Tuning a minibinder against a plasmid stabilization protein

The surface this binder covers lies near the N-terminus of a plasmid stabilization protein from Betaproteobacteria. A strand runs beside a helical face, presenting a mix of aromatic rings, aliphatic side chains and acidic groups.

Target sequence: MNYQFHPDAFDEHHDSVAFYQNRLPGLGADYLAEFDAVMARICRNPDIYPTIATPDIHRARLKRFSFDVIYRVTPTQITVLAVAHHRRRPAYWAGRFGK

The binder is a helical protein of 80 residues, starting from this sequence: MSRARRRARRRARRRIRFLKIRYGDKLPPEIREAAEKFLASSDEGEQDELAKELAEFAEESWSDNAAVGLLLQFLMDFLA

The predicted pose of the binder on its target:
Amino acid sequence: MNYQFHPDAFDEHHDSVAFYQNRLPGLGADYLAEFDAVMARICRNPDIYPTIATPDIHRARLKRFSFDVIYRVTPTQITVLAVAHHRRRPAYWAGRFGK
Amino acid sequence: MSRARRRARRRARRRIRFLKIRYGDKLPPEIREAAEKFLASSDEGEQDELAKELAEFAEESWSDNAAVGLLLQFLMDFLA
Repeated sequence: MNYQFHPDAFDEHHDSVAFYQNRLPGLGADYLAEFDAVMARICRNPDIYPTIATPDIHRARLKRFSFDVIYRVTPTQITVLAVAHHRRRPAYWAGRFGK
Repeated sequence: MSRARRRARRRARRRIRFLKIRYGDKLPPEIREAAEKFLASSDEGEQDELAKELAEFAEESWSDNAAVGLLLQFLMDFLA
């Protein structure tokens, strides 16, 4: 685990897996495989996805699923701030900017 | 025991269960075993004691281990 979660983002991660698992057998696993692939890309190159809030907040949009990974990059770590469904209000996670 | 306490317990157990399933192999073996004991316990008094013990283990072991750090945060939220 070369990244860490804000606790609320971890809850959202759990909820997104459960959402797809309830839709169709195996869909939760497919979602996790894409989530993990996205996180692997971020860990290799933290700046690979566009900045959406200055100076260091990025958004990685999942290709197959209606979720975004909102993450913060510091020199020492990557923090998942939100696992955000596309229908959520923009920037609802903004209060999660903790140290 | 209050409704708020029961909700906090359910949340903590859900969080720790998901952490173990997804990232359990990143936990030191002794911490993973203690988390399993916490999750397997059906007695709320025992769960509280196990949570305190697990938090102490996690606090001693957390440096640079993101999974242990997250576990500790979940336990602190529960025990608060």

All structures and outcomes here come from computation, and none from experiment. Each step makes two swaps in the current lead, meaning the best binder so far.

Problem: Step 1 is Phe18Asn+Arg22Leu, in the binder's first helix. Phe18 rests against target Phe10, His13 and His14, while Arg22 touches target Leu32 and forms a salt bridge with Asp36. True or false: these swaps change predicted binding very little.

Solution: False; predicted binding improves, and this becomes the current lead. Asn18 touches target Phe10 and His14, and Leu22 meets both plus Val17. The binder shifts: its Arg15 gains target Pro7, Asp8 and Phe10, while its Tyr23 lets go of target Tyr3 and Phe5. Leucine plausibly suits this hydrophobic patch, though neither swap is tested alone.

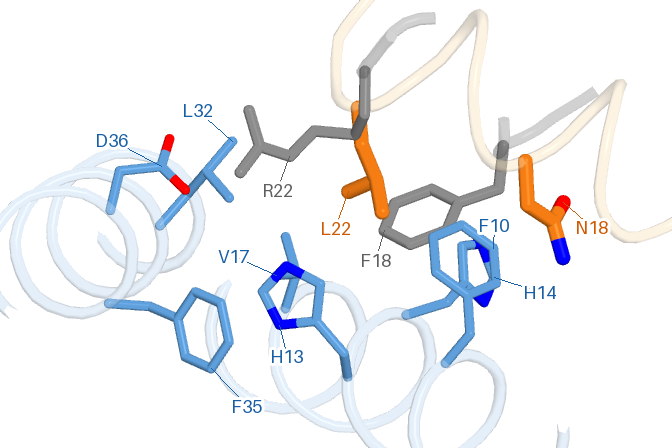
Phe18Asn+Arg22Leu near target Phe10, His14, Val17 and Asp36, with old side chains gray, new ones orange and target residues blue. Each close-up shows one of several predicted models, with close polar atoms joined by dashes; some don't hold up in repeat predictions, and the text doesn't count them.

Problem: Step 2 is Leu22Asn+Phe74Ile. Leu22 covers target Phe10, His14 and Val17, and Phe74, in the binder's fourth helix, also meets Phe10. Is predicted binding worse or better?

Solution: Far worse. No reliable bound arrangement emerges. A polar amide and a smaller side chain probably leave target Phe10 poorly covered.

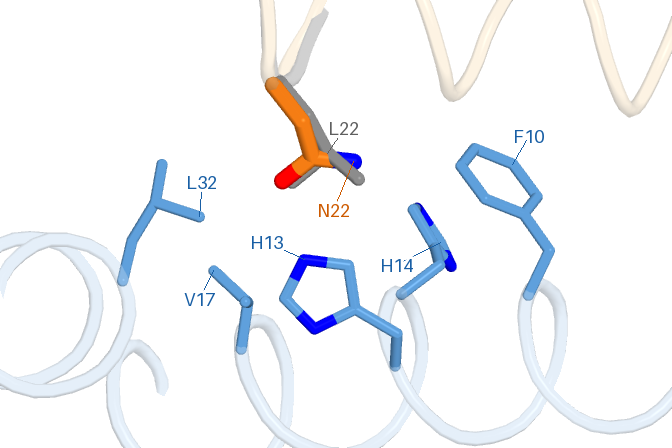
Leu22Asn overlaid on the earlier pose, near target Phe10, His14 and Val17.

Problem: Step 3 is Asn18Asp+Leu70Ile. Asn18 touches target Phe10 and His14, and Leu70, in the fourth helix, lies against target Gln4 and Phe5. What's the effect on predicted binding?

Solution: Positive. Both swaps carry forward. Ile70 contacts target Phe5 and Phe10, and binder Ala66 gains target Tyr3. Asp18 keeps its predecessor's contacts but sits near the like charge of target Asp11. A better fit for isoleucine may outweigh that repulsion.

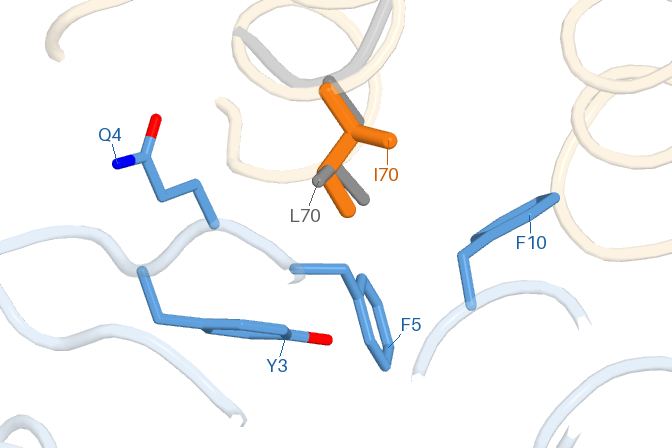
Leu70Ile beside target Tyr3, Gln4, Phe5 and Phe10.

Problem: Step 4 is Asp18Asn+Asn65Glu. Asp18 lies on target Phe10 and His14, close to Asp11, while Asn65, in a binder loop, grazes target Asn2. Claim: this variant is a better predicted binder than the current lead. Agree or disagree?

Solution: Disagree; it is predicted to bind far worse, with no dependable placement. Asn18 was tolerated in an earlier lead, so suspicion falls on Glu65, although the sparse contacts there don't explain the loss.

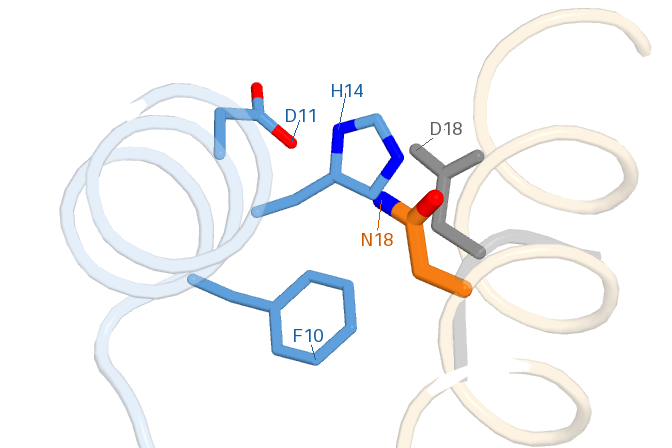
Asp18Asn overlaid on the earlier pose, near target Phe10, Asp11 and His14.

Problem: Step 5 is Asp18Phe+Trp62Ser. Asp18 still meets target Phe10 and His14, and Trp62, in the third helix, makes a backbone hydrogen bond to target Asn2. Could you check whether this gives the target a stronger predicted partner?

Solution: Yes, a stronger predicted partner, which takes over as the current lead. Phe18, the starting residue, contacts target Phe10 and His14, Ser62 keeps the backbone bond, and binder Phe74 gains target Pro7. Replacing a repelled charge with an aromatic ring likely helps, though serine may contribute too.

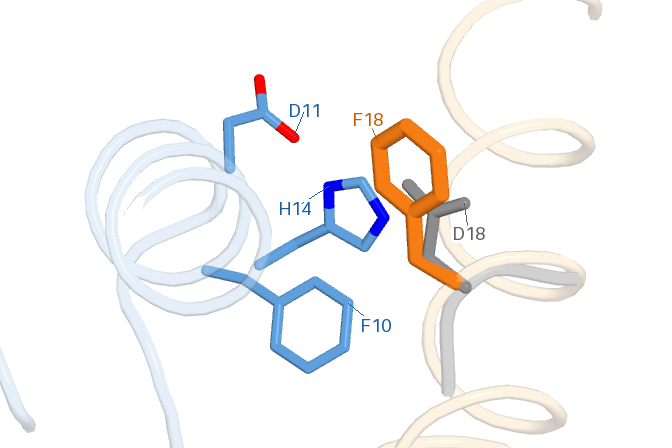
Asp18Phe beside target Phe10, Asp11 and His14.

Problem: Step 6 is Leu22Ser+Ile70Leu. Leu22 sits against target Phe10, His14 and Val17, and Ile70 against target Phe5 and Phe10. True or false: predicted binding hardly changes.

Solution: False; predicted binding deteriorates sharply, and the binder's position becomes uncertain. Earlier leads carried Leu70, so the likelier cause is serine, which is too small and polar to replace leucine's packing.

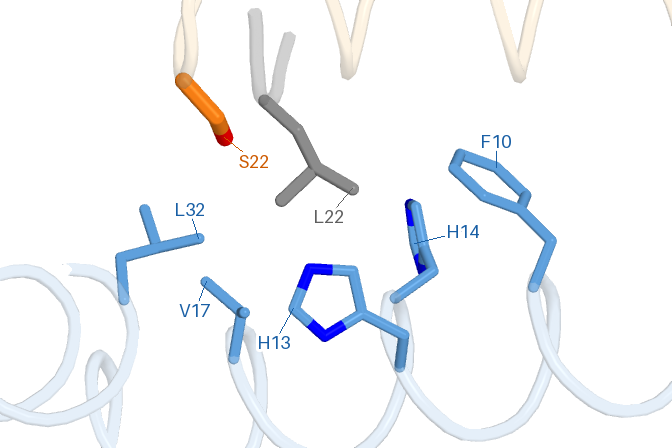
Leu22Ser beside target Phe10, His14 and Val17.

Problem: Step 7 is Ala66Ser+Ile70Gln, both in the fourth helix. Ala66 touches target Tyr3, and Ile70 spans target Phe5 and Phe10. Is modelled binding worse or better?

Solution: Much worse, with no convincing complex. Both swaps bring polar groups to aromatic surfaces, where they may give up water without finding hydrogen bond partners.

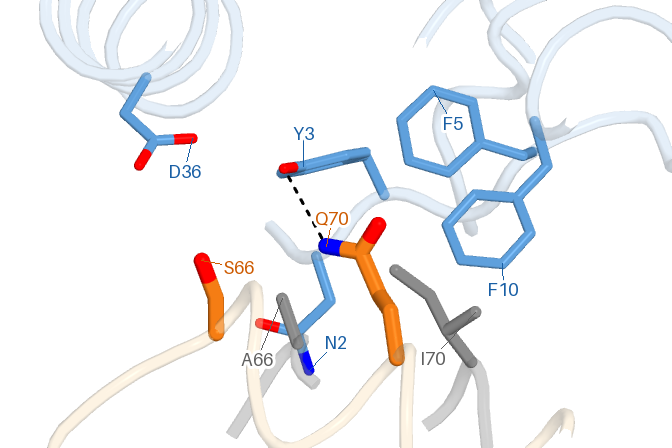
Ala66Ser+Ile70Gln beside target Tyr3, Phe5 and Phe10.

Problem: Step 8 is Tyr23Ser+Phe74Asn. In the current lead, first-helix Tyr23 lies against target His13, Leu32 and Asp36, hydrogen bonding to His13 and Asp36. Phe74 covers target Pro7 and Phe10. What's the effect on computed binding?

Solution: Negative, and heavily so. The binder has no well-defined seat. Losing two rings probably strips packing from both helices, but their shares can't be separated.

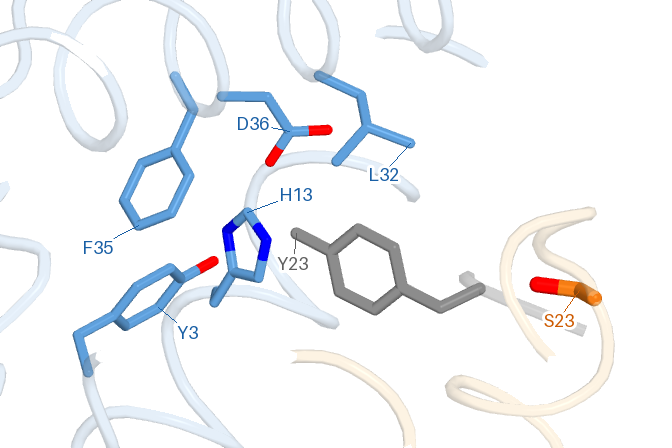
Tyr23Ser overlaid on the earlier pose, near target His13, Leu32 and Asp36.

Problem: Step 9 is Tyr23Asn+Asp77Tyr. Tyr23 bridges target His13 and Asp36, while Asp77, in the fourth helix, only brushes target Pro7. Claim: the variant is expected to bind better than the current lead. Agree or disagree?

Solution: Disagree; it is expected to bind far worse, and its placement is unreliable. Asparagine can hydrogen bond but probably lacks tyrosine's reach. The added bulk of Tyr77 could also interfere.

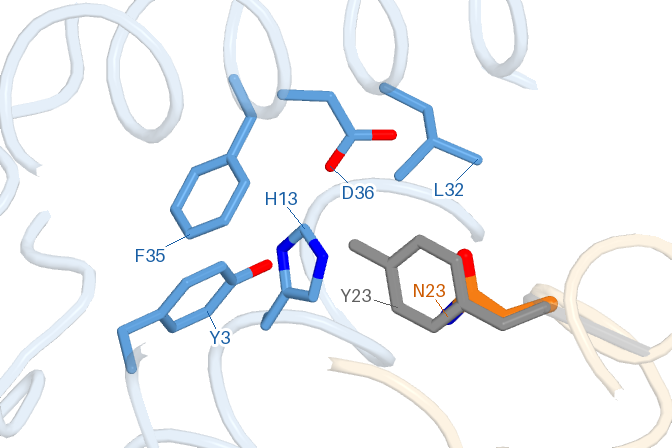
Tyr23Asn overlaid on the earlier pose, near target His13, Leu32 and Asp36.

Problem: Step 10 is Arg15His+Tyr23Leu. Arg15, in the first helix, lies along target Pro7 and Phe10 and pairs with Asp11. Tyr23 engages target His13, Leu32 and Asp36. Can you check whether the target gets a stronger predicted partner?

Solution: No, a far weaker one in the prediction, with no trustworthy pose. Histidine is shorter than arginine and mostly neutral, and leucine has no hydroxyl, so both polar attachments are probably lost.

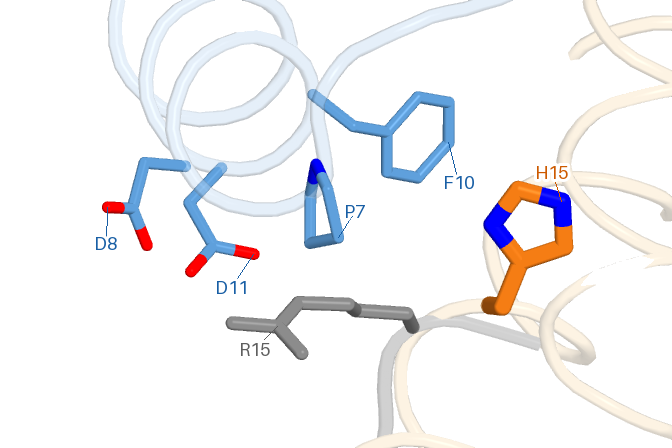
Arg15His overlaid on the earlier pose, near target Pro7, Phe10 and Asp11.

Problem: Step 11 is Ala66Ser+Phe74Trp. Ala66 meets target Tyr3, and Phe74 meets target Pro7 and Phe10. True or false: computed binding stays close to that of the current lead.

Solution: False; computed binding falls steeply, leaving no clear docking arrangement. Tryptophan may be too large for the space. However, Ala66Ser also featured in the loss at step 7 and could be responsible.

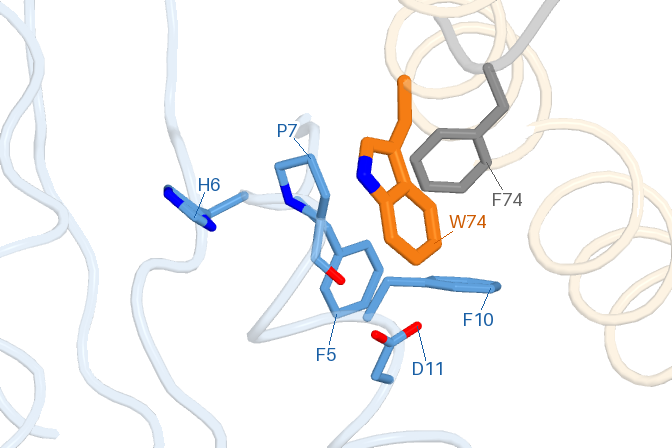
Phe74Trp overlaid on the earlier pose, near target Phe5, Pro7 and Phe10.

Problem: Step 12 is Leu19Phe+Phe74Ile. Leu19 reaches target Phe10 from the first helix, while Phe74 touches target Pro7 and Phe10. Is predicted binding worse or better?

Solution: Far worse, and the complex is poorly defined. Both positions stay hydrophobic, which suggests that shape matters too. Phe74Ile has now appeared in two large losses, though never alone.

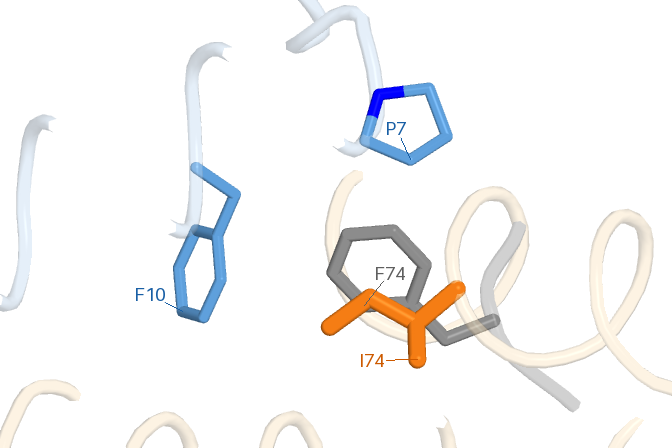
Phe74Ile beside target Pro7 and Phe10.

Problem: Step 13 is Arg14Ala+Arg15Asn. Both first-helix arginines form salt bridges with target Asp11, and Arg15 also leans on target Pro7 and Phe10. What's the effect on modelled binding?

Solution: Negative, by a wide margin. Ala14 makes no lasting contact, and Asn15 only skims target Phe10. Elsewhere, contacts with target Asn2, Tyr3, Gln4 and His13 are lost or rearranged. Removing both positive charges beside target Asp11 is the likely cause.

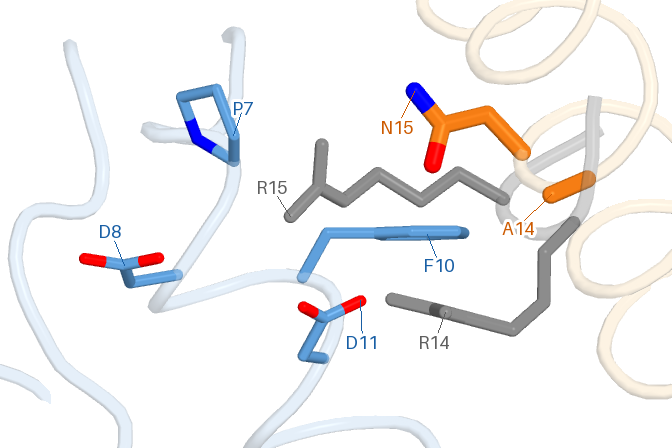
Arg14Ala+Arg15Asn beside target Pro7, Asp8, Phe10 and Asp11.

Problem: Step 14 is Arg15Asn+Tyr23Thr. Arg15 contacts target Pro7, Phe10 and Asp11, and Tyr23 contacts target His13, Leu32 and Asp36. Claim: this variant beats the current lead in predicted binding. Agree or disagree?

Solution: Disagree; predicted binding is much worse, with no settled pose. Binder Arg14 remains but apparently cannot make up for two shortened side chains.

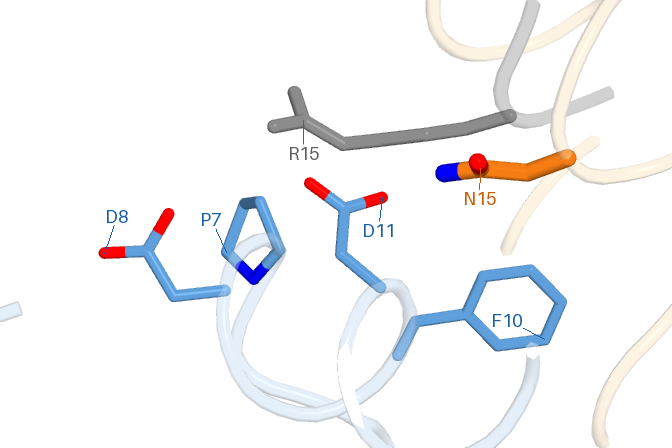
Arg15Asn beside target Pro7, Asp8, Phe10 and Asp11.

Problem: Step 15 is Ser62Lys+Ser63Thr. Both serines sit in the third helix and make backbone hydrogen bonds to target Asn2. Could you check whether this makes a stronger predicted partner?

Solution: No, a roughly equivalent one by prediction, so the current lead stays. Lys62 just grazes target Asn2, and Thr63 has no consistent contact. Those backbone bonds seem to contribute little.

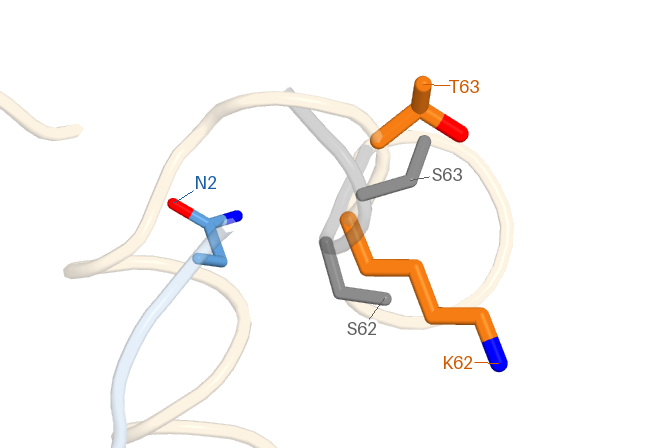
Ser62Lys+Ser63Thr beside target Asn2.

Problem: Step 16 is Phe18Asn+Phe74Asp. Phe18 covers target Phe10 and His14, and Phe74 covers target Pro7 and Phe10. True or false: the swaps make little difference to predicted binding.

Solution: False; predicted binding deteriorates greatly, and the binder cannot be placed with confidence. Since an earlier lead carried Asn18, the likelier problem is the charge of Asp74 against a nonpolar surface.

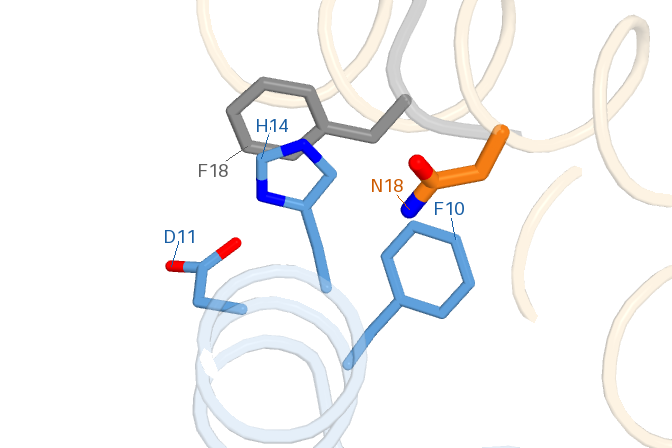
Phe18Asn overlaid on the earlier pose, near target Phe10, Asp11 and His14.

Problem: Step 17 is Asn65Ser+Phe74His. Asn65 has only a glancing contact with target Asn2, while Phe74 rests on target Pro7 and Phe10. Is computed binding worse or better?

Solution: Much worse, without a credible bound structure. Histidine's smaller, more polar ring may be a poor substitute for phenylalanine. Yet both swaps tried at binder position 65 accompany large losses, so that loop residue may matter as well.

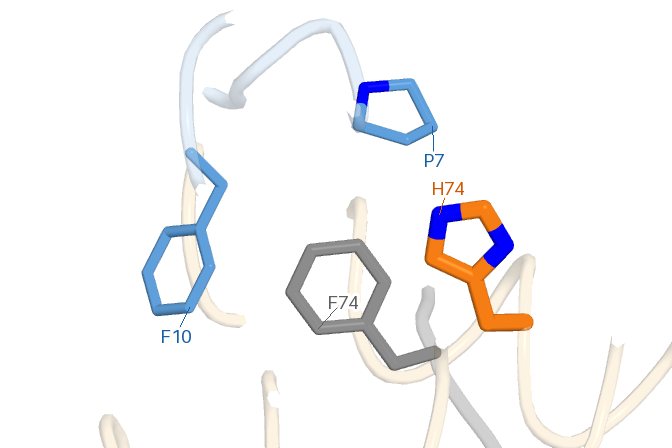
Phe74His overlaid on the earlier pose, near target Pro7 and Phe10.

Problem: Step 18 is Tyr23Glu+Ala66Arg. Tyr23 sits among target His13, Leu32 and Asp36, and Ala66 touches target Tyr3. What's the effect on predicted binding?

Solution: Negative, and strongly so. Arg66 still reaches target Tyr3, but Glu23 finds no stable partner. The binder shifts, separating its Arg15 from target Phe10, its Ser63 from target Asn2 and its Ile70 from target Phe5. Target Asp36 may repel the glutamate, and arginine's bulk may add to the displacement.

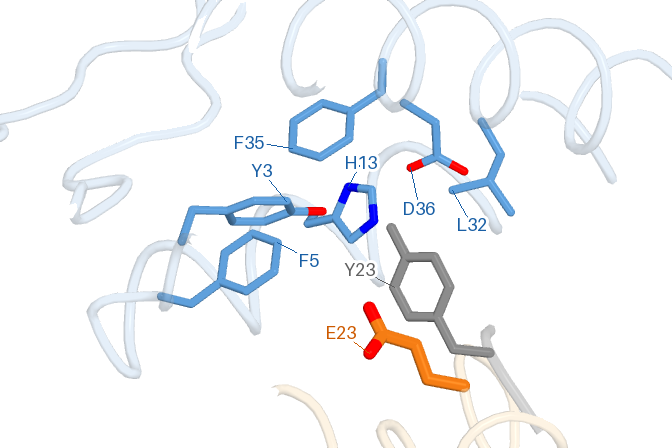
Tyr23Glu beside target His13, Leu32 and Asp36.

The best design overall is the lead from step 5. It differs from the start by Arg22Leu+Trp62Ser+Leu70Ile and is predicted to bind far better.

Final sequence: MSRARRRARRRARRRIRFLKILYGDKLPPEIREAAEKFLASSDEGEQDELAKELAEFAEESSSDNAAVGILLQFLMDFLA

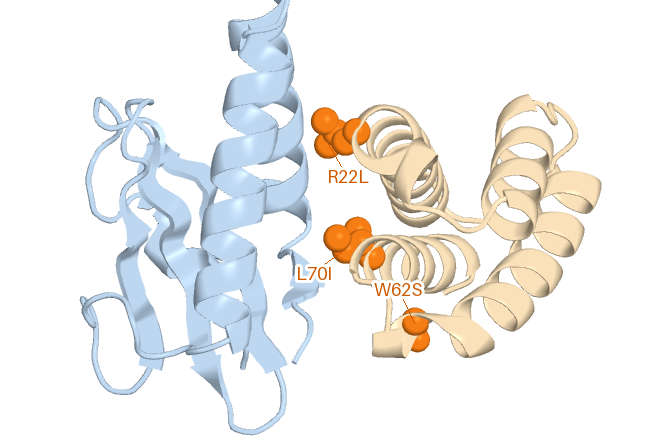
The whole final complex, with the target pale blue, the binder pale orange and the side chains that differ from the start as orange spheres.

The predictions favor a binder that surrounds target Phe10 with well-fitted hydrophobic side chains: Phe18, Leu19 and Leu22 from the first helix, and Ile70 and Phe74 from the fourth. Around that core, they favor long, positive Arg14 and Arg15 facing target Asp11, a small Ala66 against target Tyr3, and Tyr23 offering a ring and a hydroxyl to target His13, Leu32 and Asp36. Because swaps come in pairs, each of these roles is an inference.

Binder positions 62 and 63 look permissive, and position 18 accepts polar residues in some leads. Elsewhere, the predictions argue against polar side chains at 22, 70 and 74, reshaping the pair at 19 and 74, removing the arginines or replacing Tyr23. They also favor leaving Asn65 alone, however lightly it touches the target.